# Walking through a nanobody's interface with a phage tail assembly protein

The target was a phage tail assembly protein from Bradyrhizobium, possibly just one domain of it. Every structure and change in binding described here was computed for the variant in question, and none was measured.

Target: MSDTKFKLSKALQTHSGEVSELTLKEPTARLFVAHGEPFKIRVITNADESQNVEYDFDNAKMVKFLAGMVEPKVDDLIIGGLRASDYLSLRMRAAEVIIGITGTDPTQPSAA

Starting nanobody: EVQLVESGGGLVQAGGSLRLSCVASGINFSLLVLAWYRQPPGNERDWVATIGPSMEKDADSVKGRFTVSRDNAKNTLYLQMNSLEPEDTATYYCWDKTIGIWGQGTLVTVSS

Predicted structure:
């Protein structure tokens, strides 16, 4: 089941009123062109030679991405006013949406 | 070093069910974004479902019939397939979208 809705632990005050839930939308290519990559993925090799991934977020760019990905529309200044715990969860959800998009084009799944 | 191995494929009658598994070795599952793809005979590879640390998304063609899930403790990705139709006949692949590694595939044949 896909769940693009994100409940905020503390509501945001916006021009349109109080917002307690955001819906994440897929970003357009314009966000990448305008802002670049909002995060990088690094592969870390552990002492036992197993691997982990790490997400290296650029928070300034991620705030711009979130402003372009959420409904109702809130600008990046308002996104920057999220409670930190809400922001950290939301940026991870946004990263999942972004990673999922890169793999949803079946005509070119392995094209470099 | 990192490997994804699918299992659970086979021959099944239309209306039947199968459960596919994909076991990862050499990498920690917990932060991965993982997907199922399928390639029908003589056709292009199609996206089926994606699951990440906190969300999941299904293709419209399988919505309501297939359920993706994961068990991080077992490093295992699952695809429960119900109400199978002949058009579901394909080789099913698991894919680590985070680092770009494919499994070898498991064949599902649905007979009418």
């Amino acid at each position: 089941m896909s769940d693009t809705k994100f409940k905020l632990s503390k509501a945001l005050q916006t021009h349109s009123g109080e917002v307690s839930e955001l819906t994440l939308k897929e970003p357009t290519a314009r966000l990448f062109v305008a802002h670049g990559e909002p995060f990088k993925i690094r592969v870390i090799t552990n002492a036992d030679e197993s691997q982990n991934v790490e997400y290296d977020f650029d928070n300034a760019k991620m705030v711009k991405f979130l402003a372009g990905m959420v409904e109702p529309k809130v600008d990046d200044l308002i996104i920057g006013g999220l409670r930190a715990s809400d922001y950290l969860s939301l940026r991870m959800r946004a990263a999942e949406v972004i990673i999922g998009i890169t793999g949803t084009d079946p005509t070119q799944p392995s094209a470099a | 070093e990192v490997q994804l191995v699918e299992s659970g494929g086979g021959l099944v009658q239309a209306g039947g069910s199968l459960r596919l598994s994909c076991v990862a070795s050499g990498i920690n599952f917990s932060l991965l974004v993982l997907a199922w793809y399928r390639q029908p005979p003589g056709n292009e590879r199609d996206w089926v479902a994606t699951i990440g640390p906190s969300m999941e998304k299904d293709a419209d063609s399988v919505k309501g019939r297939f359920t993706v899930s994961r068990d991080n403790a077992k490093n295992t990705l699952y695809l429960q397939m119900n109400s199978l139709e002949p058009e579901d006949t394909a080789t099913y692949y698991c894919w680590d979208k985070t680092i770009g590694i494919w499994g070898q595939g498991t064949l599902v044949t649905v007979s009418s």

Residues are numbered sequentially along each chain, not by an antibody scheme. The nanobody's CDR1 loop lay along a target strand, making backbone hydrogen bonds to Gln51 and Tyr55. CDR2 met a target helix around Glu96, while CDR3 reached the target's Ile41, Val53 and Gly100. Each step modified the incumbent, the best design so far, and substitutions always refer to the nanobody.

## Step 1: I27A/P53Y

Ile27 had rested against the target's Gln51, and Pro53 against its Met92 and Glu96. My prediction is that I27A/P53Y greatly weakened binding. No reliable pose emerged, so neither substitution could be singled out.

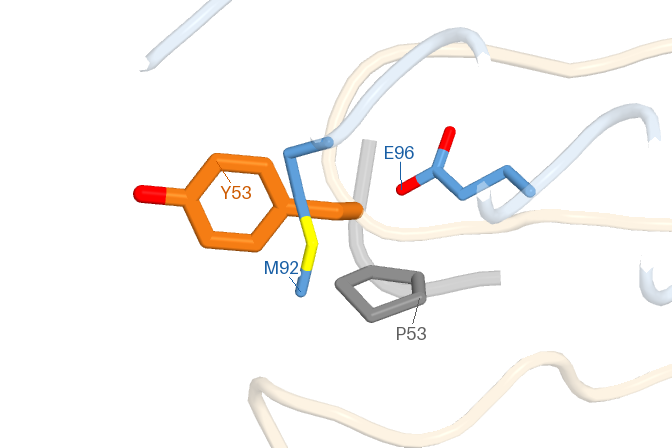
P53Y beside target Met92 and Glu96, with the old side chain gray, the new one orange and target residues blue. Dashes in these pictures mark polar contacts in a single prediction; the text goes by what most predictions agree on, which may be fewer bonds.

## Step 2: L32I/V33F/D58E

Leu32 had touched target Val53, and Val33 target Glu96 and Ile99; Asp58 had no steady partner. Relative to the incumbent, this variant was predicted to bind worse. Phe33 additionally reached target Tyr55 and Ile101, but the nanobody's Lys97 lost its hydrogen bond to target Gly100. The larger ring may have disturbed neighboring contacts.

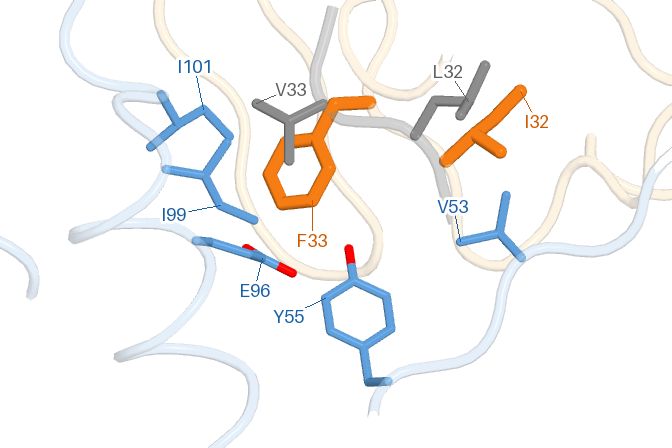
V33F and L32I with target Val53, Tyr55, Glu96, Ile99 and Ile101.

## Step 3: L31N/L32F

Leu31 had packed against target Tyr55 and bonded to it through the backbone, while Leu32 met target Val53. L31N/L32F appeared to impair modelled binding. Asn31 added a hydrogen bond to that valine's backbone and Phe32 reached target Asn52, but Ile27 left target Gln51. Perhaps the ring crowded the loop.

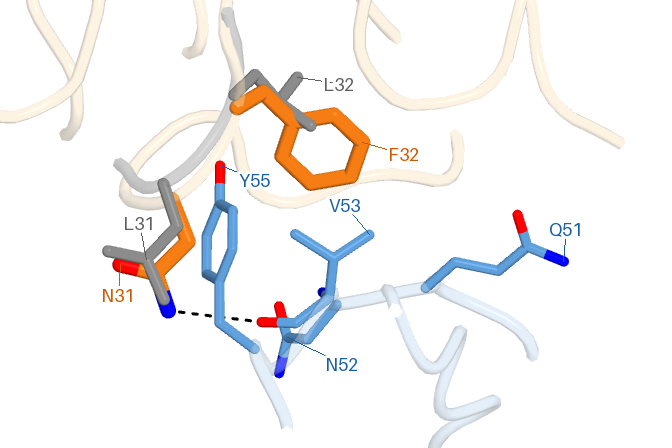
L31N and L32F with target Gln51, Asn52, Val53 and Tyr55.

## Step 4: I27M/K97R/I99T

Ile27 had contacted target Gln51, Lys97 had bonded to target Gly100, and the nanobody's Ile99 had grazed target Val43 and Val53. With these substitutions, the predicted complex weakened. Arg97 bonded to the backbone of target Ile99 instead, the pose shifted, and Trp102 lost target Pro109. The repositioning may have cost more than it gained.

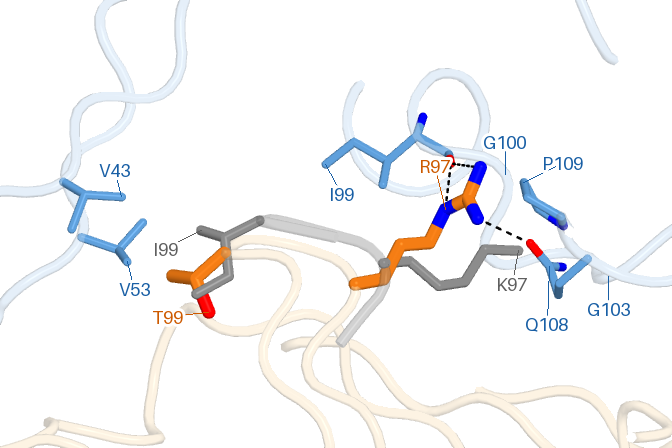
K97R and I99T with target residues including Val43, Val53, Ile99 and Gly100.

## Step 5: P53V/D58Y

Pro53 had sat against target Met92 and Glu96; Asp58 had no lasting contact. The prediction placed P53V/D58Y below the incumbent. Val53 in the nanobody gained a backbone hydrogen bond to Glu96 but missed Met92, and Met55 lost its own bond to Glu96. Proline's rigidity may have helped shape CDR2.

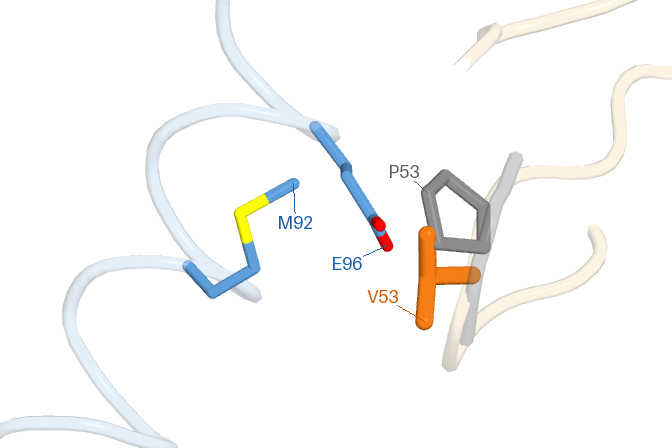
P53V with target Met92 and Glu96.

## Step 6: G26A/G52R/K97G

Gly26 had paired with the backbone of target Gln51, Gly52 had brushed target Glu96, and Lys97 had bonded to target Gly100. I would expect much weaker binding from this variant. It had no dependable pose, leaving the cause unresolved.

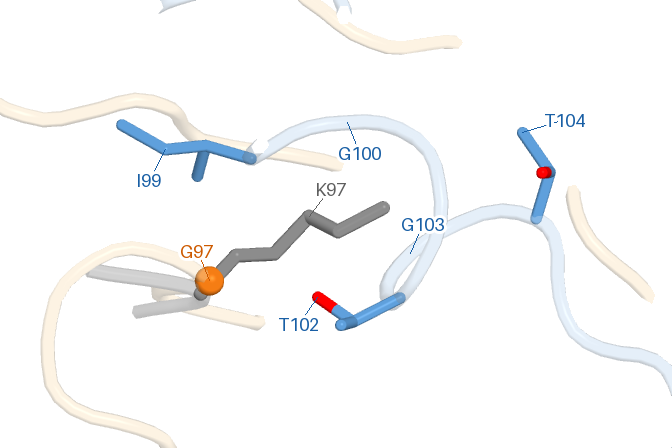
K97G with target Ile99, Gly100, Thr102, Gly103 and Thr104.

## Step 7: L31N/M55I

Leu31 had met target Tyr55, and Met55 had lain against target Glu96 and Val97. Compared with the incumbent, L31N/M55I was predicted to bind better, and both substitutions were carried forward.

Asn31 again bonded to the backbone of target Val53, Ile55 packed against target Arg93 and Glu96, and Asn28 gained a hydrogen bond to target Asn52. Asparagine's amide suits an exposed strand edge. Since Asn31 also featured in step 3, its partner substitution evidently mattered, and neither change here earned sole credit.

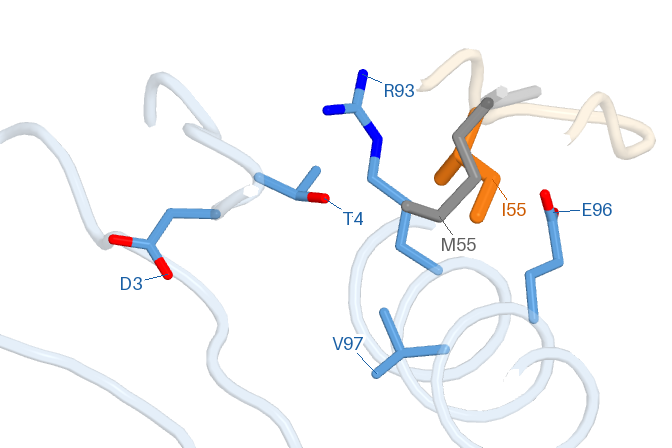
M55I with target Asp3, Thr4, Arg93, Glu96 and Val97.

## Step 8: P53V/K57E

Pro53 had touched target Met92 and Glu96, while Lys57 now contacted target Met1 and bonded to Ser2. The pair appeared to reduce predicted binding. The new valine kept only a backbone hydrogen bond to Glu96, and Glu57 scarcely reached the target. Lost packing at either site could account for the decline.

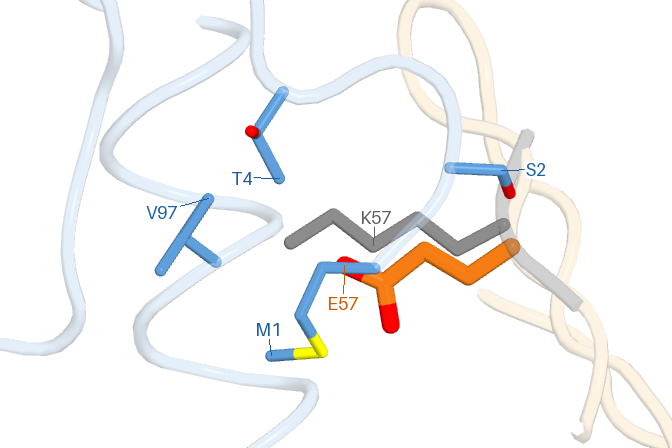
K57E with target Met1, Ser2, Thr4 and Val97.

## Step 9: L32I/S54P/K57N

Leu32 had met target Val53, Ser54 had hydrogen-bonded to target Glu96 through backbone and side chain, and Lys57 had touched the target's N-terminus. Owing to these substitutions, the modelled complex weakened sharply, with no trustworthy pose. Proline lacks both a backbone NH and a hydroxyl, making S54P a plausible contributor.

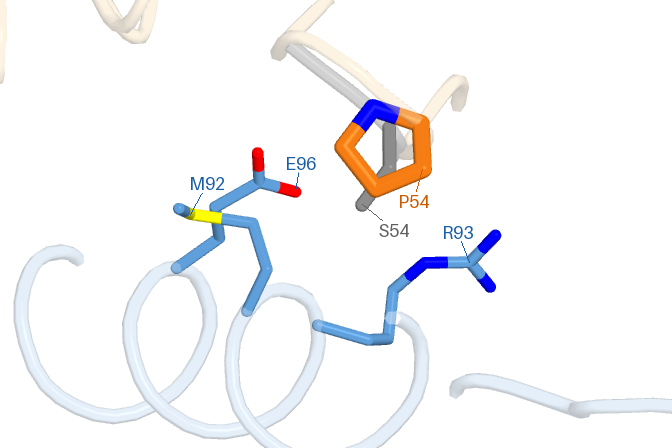
S54P with target Met92, Arg93 and Glu96.

## Step 10: I27S/S54A/I55P

Ile27 had packed against target Gln51, while Ser54 and Ile55 had both bonded to target Glu96. Computation put this variant far below the incumbent. Its placement was uncertain, but removing a hydroxyl and a backbone NH plausibly deprived Glu96 of hydrogen bond donors.

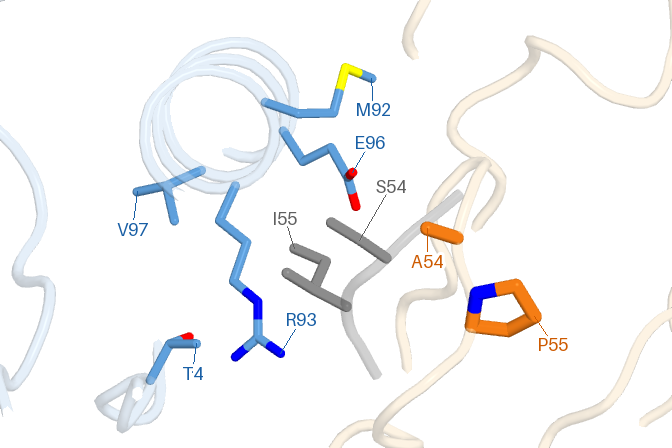
I55P and S54A, laid onto the earlier pose, with target residues including Arg93 and Glu96.

## Step 11: G52R/I55D

Gly52 had only skimmed target Glu96, whereas Ile55 had engaged both it and Arg93. My prediction is that G52R/I55D weakened binding severely. Arg52 reached Glu96, but Asp55 held no steady contact and Val33 lost Glu96. Aspartate may have been repelled by the glutamate, or arginine may have been too bulky.

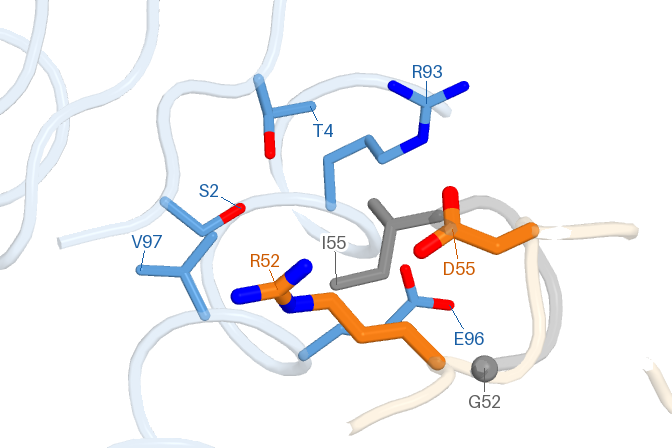
I55D and G52R with target residues including Arg93, Glu96 and Val97.

## Step 12: S54E/E56T/T98I

Ser54 had bonded to target Glu96, Glu56 had lacked a steady partner, and Thr98 had touched target Ile41 and Val53. Relative to the incumbent, the trio was predicted to bind better, and all three were kept.

In a shifted pose, the nanobody's Glu54 formed a salt bridge with target Arg93, packed against Ser89 and Met92, and retained the backbone bond to Glu96. Ile98 offered a more hydrophobic surface to Ile41 and Val53, while Thr56 merely grazed target Asp3. Charge pairing and nonpolar packing plausibly outweighed the hydrogen bonds lost at Asn28 and Lys97.

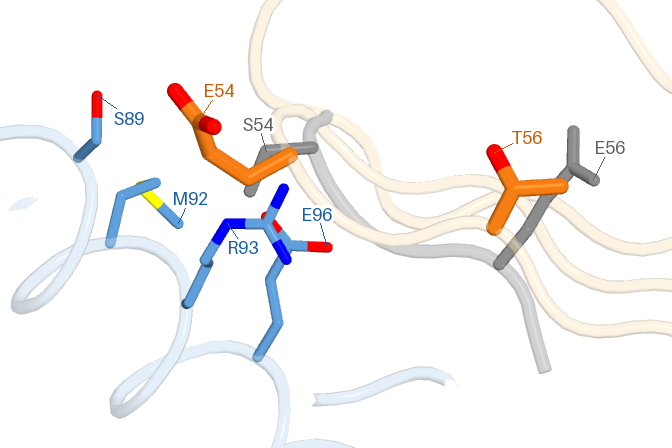
S54E and E56T with target Ser89, Met92, Arg93 and Glu96.

## Step 13: P53I/I55R/I98G

Pro53 and Ile55 had lain on the target helix, and Ile98 on target Ile41 and Val53. These substitutions appeared to impair computed binding. The nanobody adopted a different pose, with Arg55 bonding to target Gln108 and Gly98 far from its former role, only skimming the helix. Removing hydrophobic anchors may have allowed the move.

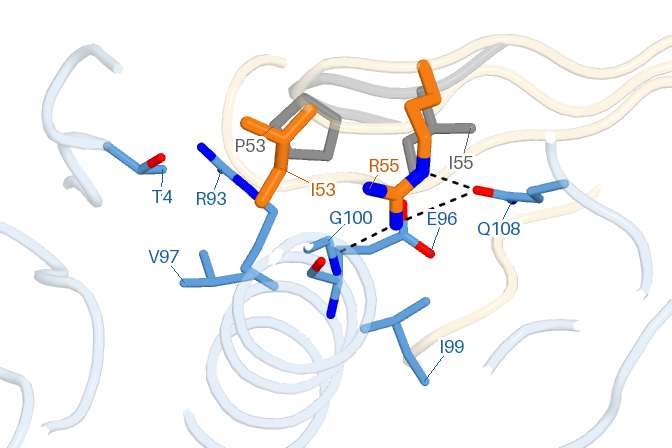
I55R and P53I, with the old binder laid onto the new pose, near target Arg93, Glu96 and Gln108.

## Step 14: P53Y/E54H

Pro53 had touched target Met92 and Glu96, and the nanobody's Glu54 had paired with target Arg93. With P53Y/E54H, the predicted complex weakened. His54 still lay against the helix but made no salt bridge, and Tyr53 kept only a backbone bond to Glu96. Either loss could have contributed.

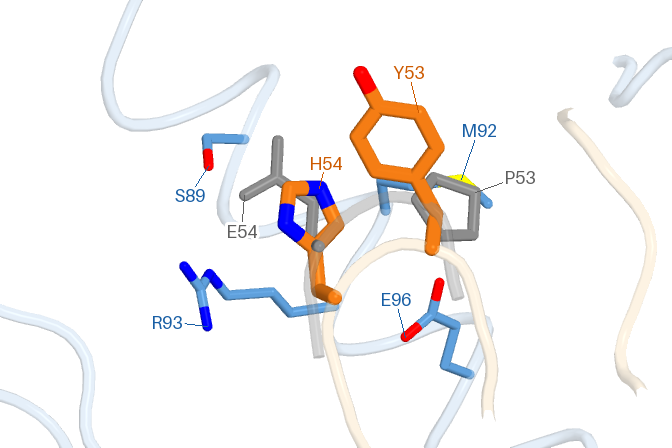
E54H and P53Y with target Ser89, Met92, Arg93 and Glu96.

## Step 15: G26Y/N31F

Gly26 had bonded to target Gln51, and Asn31 to target Val53 and Tyr55. The prediction ranked G26Y/N31F beneath the incumbent. Tyr26 kept its backbone pairing and reached target Ser50, but Phe31 could not supply the side-chain hydrogen bond to Val53. Extra aromatic bulk apparently did not compensate.

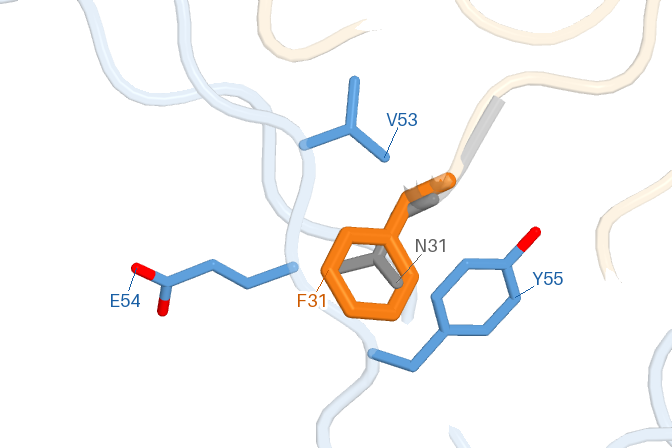
N31F with target Val53, Glu54 and Tyr55.

## Step 16: G26L/I27L

Both Gly26 and Ile27 had engaged target Gln51. I would expect G26L/I27L to bind far more weakly. The pose shifted, both positions left Gln51, and the nanobody's Glu54 lost target Ser89. The new side chains may have disrupted CDR1's alignment with the strand.

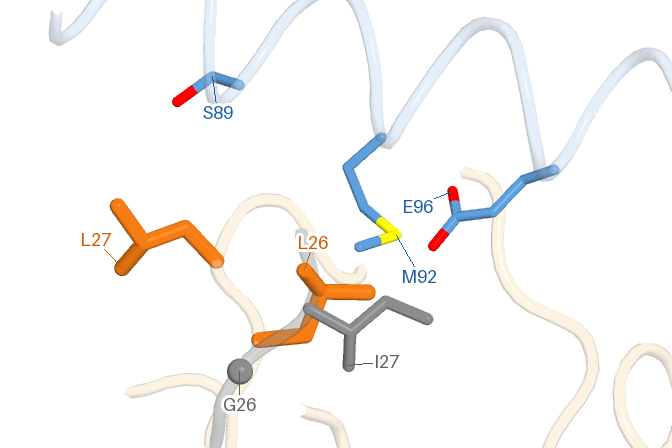
G26L and I27L, with the old binder laid onto the new pose, and target Ser89, Met92 and Glu96.

## Step 17: K57H/I99L

Lys57 had touched target Asp3, and the nanobody's Ile99 target Val43. K57H/I99L was predicted to bind about as well as the incumbent, which stayed. Both new residues made only glancing contacts, while Trp102 gained target Pro109 and Tyr37 lost target Thr107. These positions may be peripheral.

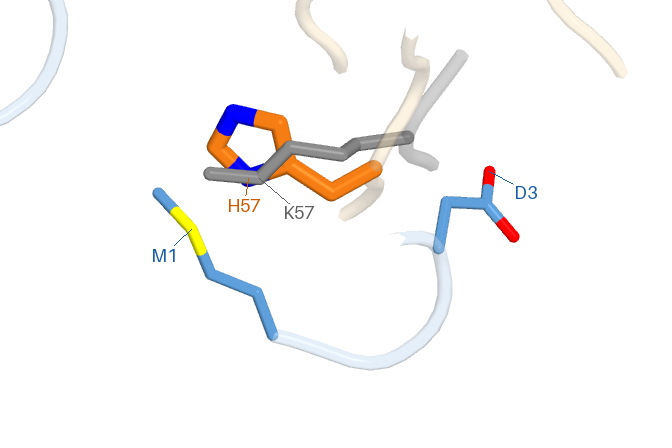
K57H with target Met1 and Asp3.

## What the predictions favor

The best design came from step 12 and carried L31N/S54E/M55I/E56T/T98I. It was predicted to bind far better than the start, with moderate confidence in its interface.

Final nanobody: EVQLVESGGGLVQAGGSLRLSCVASGINFSNLVLAWYRQPPGNERDWVATIGPEITKDADSVKGRFTVSRDNAKNTLYLQMNSLEPEDTATYYCWDKIIGIWGQGTLVTVSS

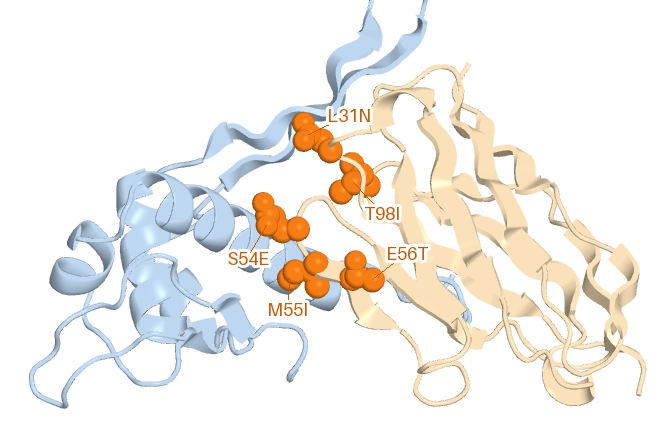
The final complex, with the target pale blue, the nanobody pale orange and side chains differing from the start as orange spheres.

No substitution was tested alone, so these preferences are inferences. Along the target strand from Gln51 to Tyr55, the predictions favor backbone pairing by the nanobody's Gly26 and Asn28, packing by Ile27 and Leu32, and a small hydrogen-bonding side chain at 31. The target's Ile41 and Val53 suit a hydrophobic residue at 98.

At the target helix, they favor proline at nanobody position 53, an acidic side chain at 54 facing Arg93, and a branched hydrophobic one at 55, with the backbones of 54 and 55 free to bond to Glu96. They argue against proline at 54 or 55, charge at 55, arginine at 52, and added bulk at 26, 32 or 33.